Side-chain replacements in a minibinder against a WbuC cupin domain

The starting design was a helical minibinder of 69 residues, modelled with its third helix lying across strands and loops of a WbuC cupin fold metalloprotein from Pseudoalteromonas. All structures and outcomes here were computed, and none was measured.

Target: MSNAIFNNADIFSVTDADLEHLCKQAQAASNGRYRICLHQSQSDLIQEMLISMAAHSKLQPHRRKGTKRTYAIICGKLRLVLFDNIGNLVKTIDMSLKETRFVRLSCDYYILPIPIETPLVLHEIAEGPFLAEDDYASWYQDTNYDQYLTGTK

Starting design: SVVDQYSAANPNSELARAYRILKAAGRLSFDEQARQLPLMREAAEYIDDDEGLIYVHMLERELEKARRQ

The two are predicted to dock like this:
Amino acid sequence: MSNAIFNNADIFSVTDADLEHLCKQAQAASNGRYRICLHQSQSDLIQEMLISMAAHSKLQPHRRKGTKRTYAIICGKLRLVLFDNIGNLVKTIDMSLKETRFVRLSCDYYILPIPIETPLVLHEIAEGPFLAEDDYASWYQDTNYDQYLTGTK
Amino acid sequence: SVVDQYSAANPNSELARAYRILKAAGRLSFDEQARQLPLMREAAEYIDDDEGLIYVHMLERELEKARRQ
């Protein structure tokens, strides 16, 4: 329910204090995630989130077919693990302000984002409107998660 | 998947249908989305679907605006 802060203004600014609050909310959340949602409707052609992931955040590989996305790192370190349709590891990308800062995805790979260094904030920009069907990987096993923490392909 | 696991445990569930509707919600008319909203919320909460919960919030805001007009 209350998993995000929602933009209700014509001009919406995010300060360092807002980002600190975002990170505290993510740490307190049971799933380790919290967002500032910058777009105001699901019909917006540009959908944007600021997302904090705490260390306990654990996702499964997922994708939204036909949707272009950009991830930009604001602080911390994110590991982005990409898989093909049958679960073969395609690529691992370590994102930080000292390494890869931006990743543009124009592909239909499954994506597993892993928090490696916290506090972590990322900016996600996605093509709108929200019409794509989400697809969670049927081939994924939770017991494999730890191997992706080491960066082993 | 989470959806497959939920559907197998609850094969005739309104929640399983509502989750499938939530995944395709942008293709539904506004009136149909409004009718399905409570079940879509329950489905998104059950599977802890961050984006689904945000979608439901946005739909609630659109319904409020429509009532004021």

Binder D50 formed salt bridges with target R33 and R35. Further along the helix, I54 rested against target A4, F6 and M49, Y55 against target Q42 and F130, and M58 against target F6 and H39 through Q42. Each candidate was compared with the template, the best design up to that point.

K23L with D48V was evaluated for binding, and the prediction was unfavorable. Binder K23 had hydrogen-bonded to the backbone of target D134, and binder D48 to target N31. Neither hydrophobic replacement can make such bonds with its side chain, which may explain why the candidate could not be placed reliably.

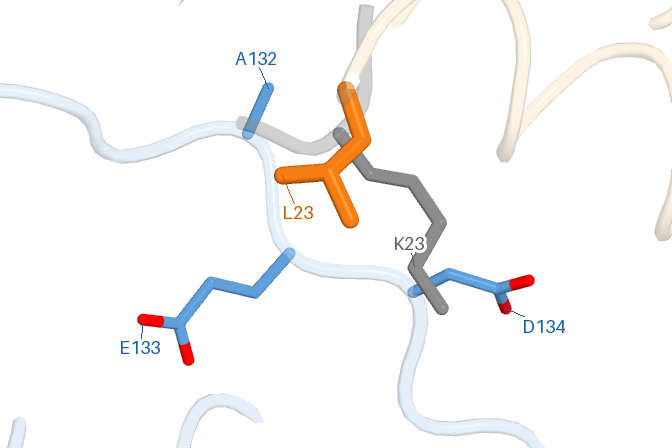
K23L near target A132, E133 and D134, with the old side chain gray, the new one orange and target residues blue. Only one of the repeated predictions is pictured each time, with dashes for its possible hydrogen bonds; some don't hold up in repeat predictions, and the text doesn't count them.

N12D and I21A left predicted binding about as it was. Neither first-helix position held a lasting contact with the target before or after, and the template stayed.

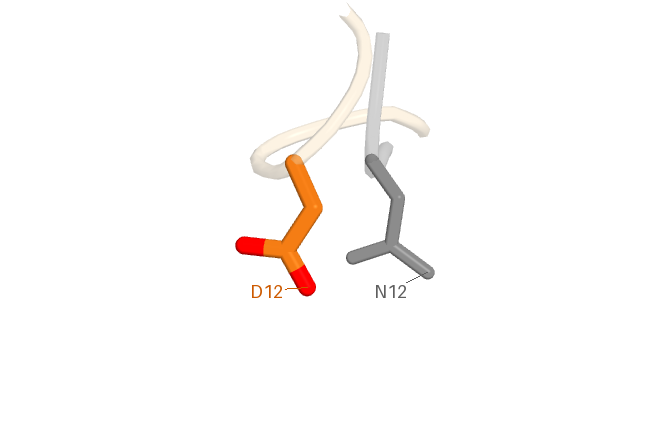
N12D, with no target residue close enough to draw.

Candidate Y55N with R61Q showed a predicted gain in affinity and became the template. The smaller N55 still met target Q42 and F130, while Q61 gave up a marginal contact. The binder shifted, bringing its A16 against target Y136 and its Q33 into a hydrogen bond with target Q42. The repositioning may have mattered more than either side chain.

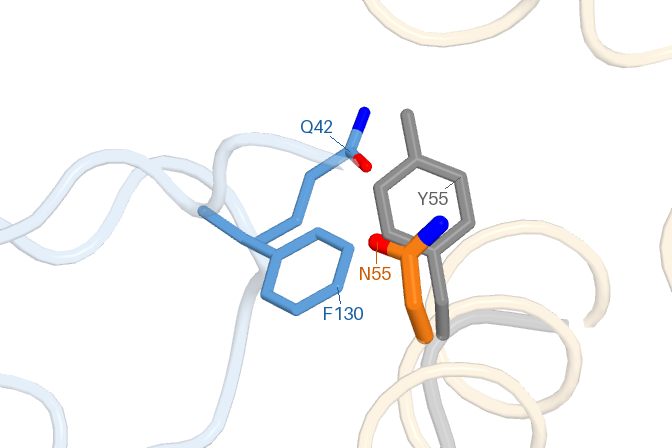
Y55N beside target Q42 and F130.

For D49N, N55Y and M58Y together, the computed call was unfavorable. Binder Y58 added a hydrogen bond to the backbone of target H39, and Y55 kept the same neighbors. However, the neutral N49 lost a salt bridge to target R64, and binder Q33 lost its hydrogen bond. These losses plausibly outweighed the addition.

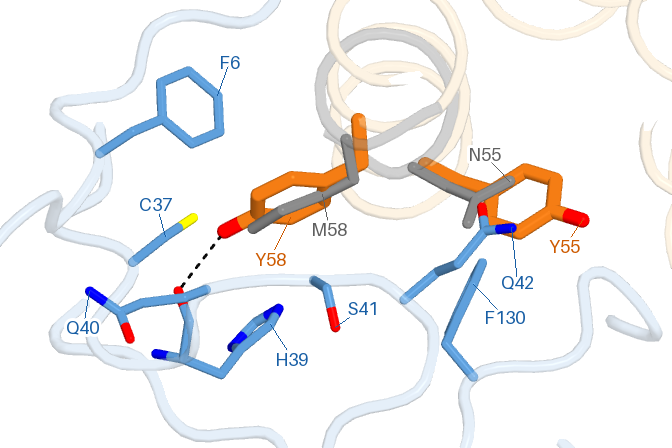
M58Y and N55Y among target F6, H39 through Q42, and F130.

Pairing P38R with M58Y boosted predicted binding, and both were carried forward. Binder R38 made no lasting target contact. Y58 covered the methionine's patch and again bonded to the backbone of target H39, suggesting that a ring with a polar tip suited this site. The pose also shifted, so credit remained uncertain.

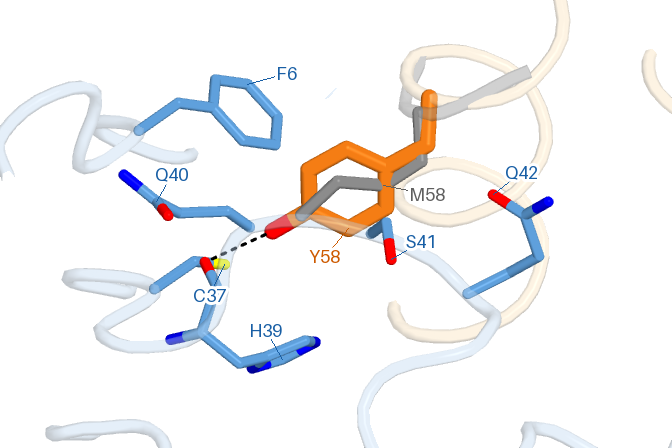
M58Y against target F6, C37 and H39 through Q42.

Candidate N12L with N55Y gained modelled affinity and became the template. Binder N12, by now bonded to the backbone of target E133 and D135, gave way to a leucine touching target A132. Y55 spanned target Q42, F130 and A132. As the pose moved, binder N10 and R20 found backbone hydrogen bonds to target D134 and L131, respectively. Tyrosine's value at position 55 thus seemed to depend on its surroundings.

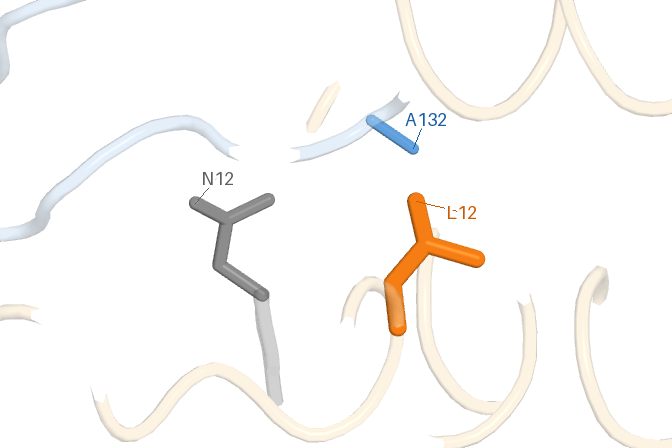
N12L beside target A132, with the old binder laid onto the new pose.

The prediction for S7Y with D50Y was strongly unfavorable. Binder S7 had hydrogen-bonded to target D135 and Y136, and its bulky successor lost both. Y50 still lay against target N3 and R35, but the salt bridges to target R33 and R35 disappeared. An uncharged ring was probably a poor partner for those arginines.

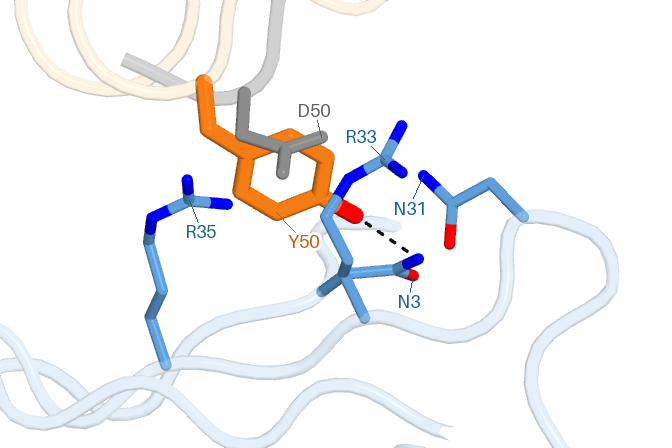
D50Y among target N3, N31, R33 and R35.

A16L and Y55V sharply reduced predicted binding. The larger L16 reached target F130 and A132, while the shorter V55 lost target A132, and binder R20 lost its backbone bond to target L131. Redistributing bulk apparently disturbed the fit along this loop.

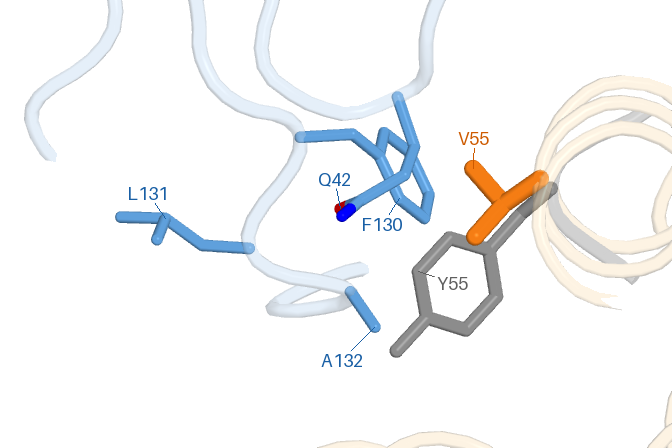
Y55V near target Q42, F130, L131 and A132.

Candidate S13N with Y58E showed a computed loss in affinity. Binder N13 gained a hydrogen bond to the backbone of target D134, and E58 bonded to target H39 and Q42. Yet the ring's contacts with target F6 and Q40 were gone, suggesting that extra hydrogen bonds did not make up for lost surface coverage.

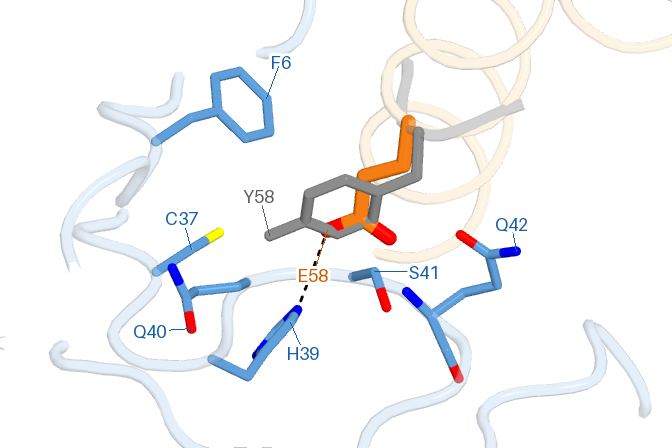
Y58E beside target F6 and H39 through Q42.

R20M with E62S drew an unfavorable prediction. Binder R20 had combined a salt bridge to target E133 with a backbone bond to target L131, and binder E62 had hydrogen-bonded to target Q42. Neither the uncharged methionine nor the short serine stayed in contact, which likely accounted for the decline.

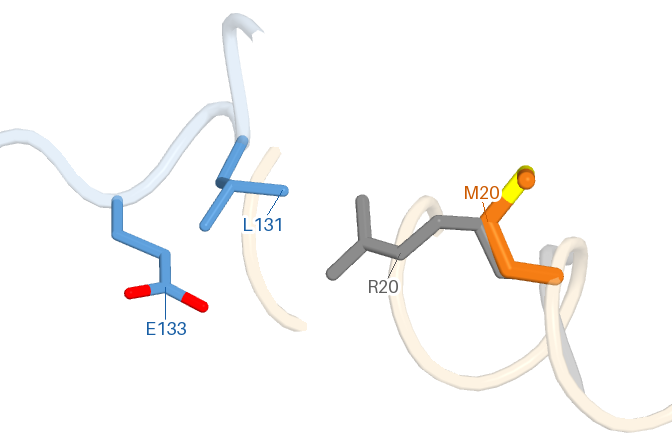
R20M near target L131 and E133.

D50N and L59R greatly weakened modelled binding. Binder N50 hydrogen-bonded to target N31 and R33 but could form no salt bridges, while R59 settled against target Q42 and the pose shifted. Asparagine nearly matches aspartate in shape, so the result pointed to charge at position 50, although R59 may have contributed.

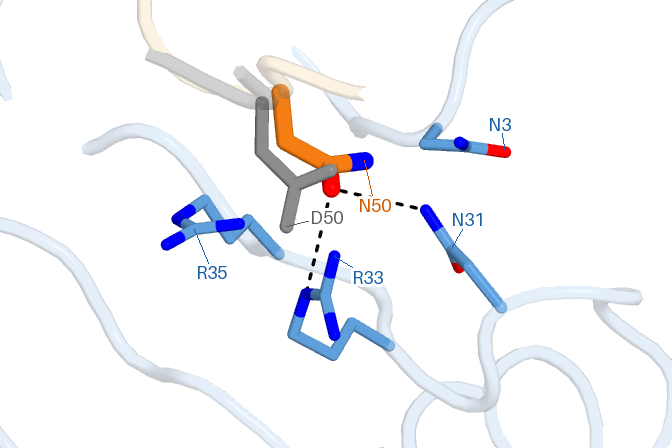
D50N among target N3, N31, R33 and R35.

Candidate V2Y, A9K and D49N gained predicted affinity, and all three entered the template. Binder Y2 stayed off the target. Where alanine had made no lasting contact, the long K9 lay along target Y136 and S138 and hydrogen-bonded to target Q60 and the backbone of A137 and Y140. Binder D49 had by now lost its salt bridge and sat near the like-charged target D134, so N49 plausibly relieved repulsion while keeping a bond to target Y136.

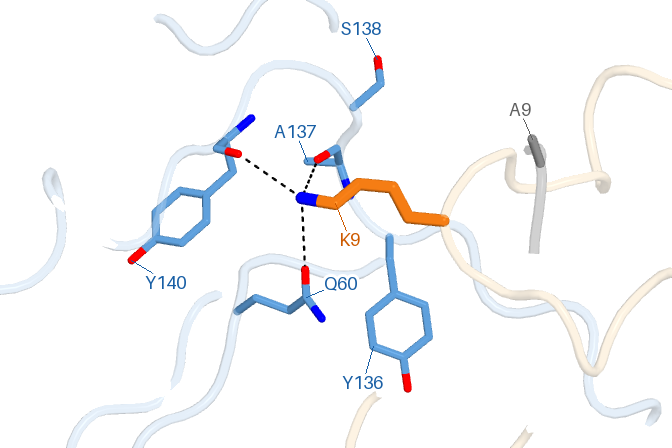
A9K among target Q60, Y136, A137, S138 and Y140, with the old binder laid onto the new pose.

For K9E, I54K and Y58L, the computed call was strongly unfavorable. No dependable placement emerged, leaving only the old contacts as a guide. The replacements reversed the charge of a hydrogen-bond donor, put a charge where isoleucine had met target A4, F6 and C37, and removed the tyrosine ring. Any of these could have been responsible.

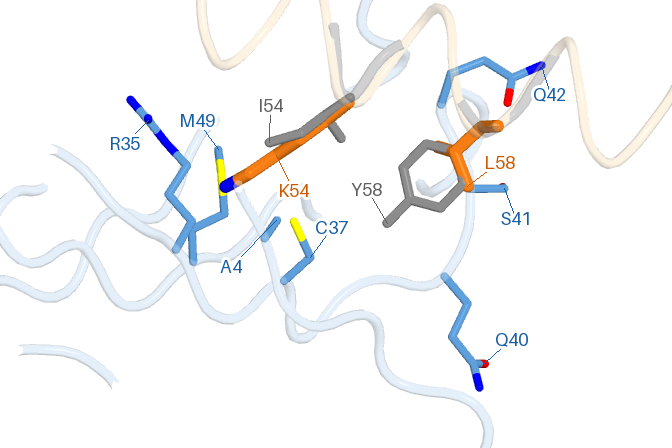
Y58L and I54K near target A4, R35, C37, Q40 through Q42 and M49, with the candidate laid onto the template's pose.

L12F with I54V cut predicted binding steeply. Binder F12 touched target A132 just as leucine had, while V54, one carbon shorter than isoleucine, lost target A4. Binder R20 and Y55 also stopped resting against target L131. A looser fit was plausible, but these modest changes did not fully explain so large a drop.

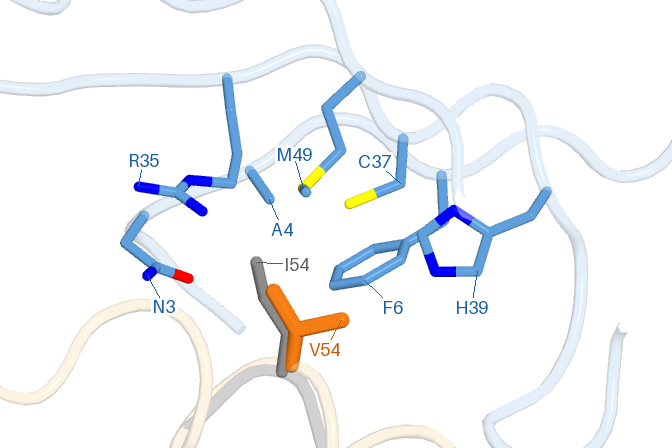
I54V near target A4, F6, C37 and M49.

Candidate N10H with Y58H lost modelled affinity. Binder H10 relinquished the asparagine's contacts with target D134 and Y136. H58 retained most of the tyrosine's neighbors but lost target Q42 and the backbone bond to target H39, perhaps because its smaller ring fell short.

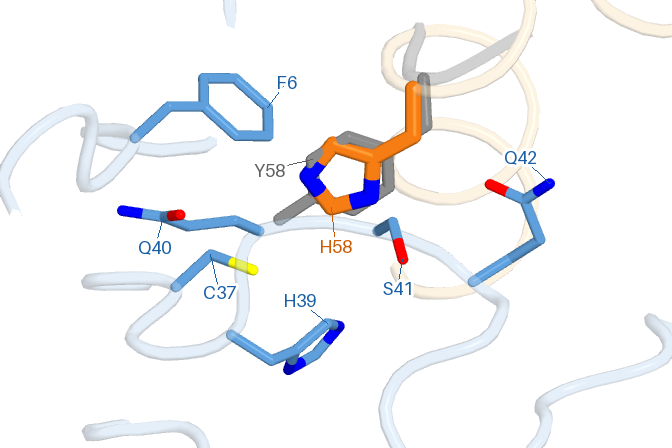
Y58H against target F6 and H39 through Q42.

R17H, L53P and Y58A together received a strongly unfavorable prediction, and the binder could not be positioned with confidence. Binder R17 had formed a salt bridge with target E133, and alanine offered little of Y58's surface. L53 had only grazed target N3, but proline there could have distorted the third helix.

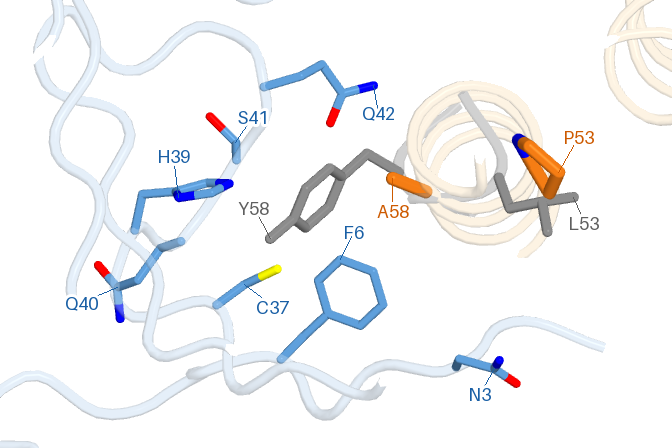
Y58A and L53P near target N3, F6 and H39 through Q42.

The best design carried V2Y, A9K, N12L, P38R, D49N, M58Y and R61Q, with position 55 restored to tyrosine. Its predicted binding was far better than the starting design's, and its interface was modelled with confidence.

Final design: SYVDQYSAKNPLSELARAYRILKAAGRLSFDEQARQLRLMREAAEYIDNDEGLIYVHYLEQELEKARRQ

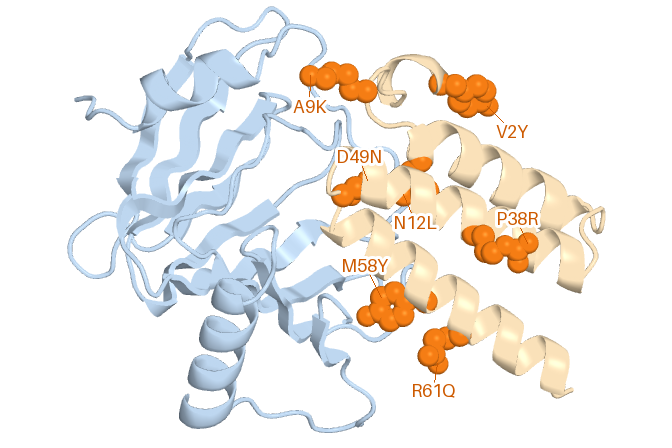
The final complex, with the target pale blue, the binder pale orange and side chains differing from the start as orange spheres.

Since replacements always came in groups, the preferences at individual positions remained inferences. On the third helix, the predictions favored aspartate at 50 facing target R33 and R35, isoleucine at 54 against target A4, F6 and C37, and tyrosine at 58 covering target F6 and H39 through Q42. In the final pose, they also favored tyrosine at 55 and a neutral amide at 49.

Along the target's loop from F130 to Y140, the predictions favored polar binder residues able to reach exposed backbone, namely S7, K9, N10 and R20, together with leucine at 12 and positive charge opposite target E133. They argued against neutralizing position 50, shrinking or charging 54, trading Y58 for smaller side chains, placing proline within the third helix, and giving up established polar contacts for bulk alone.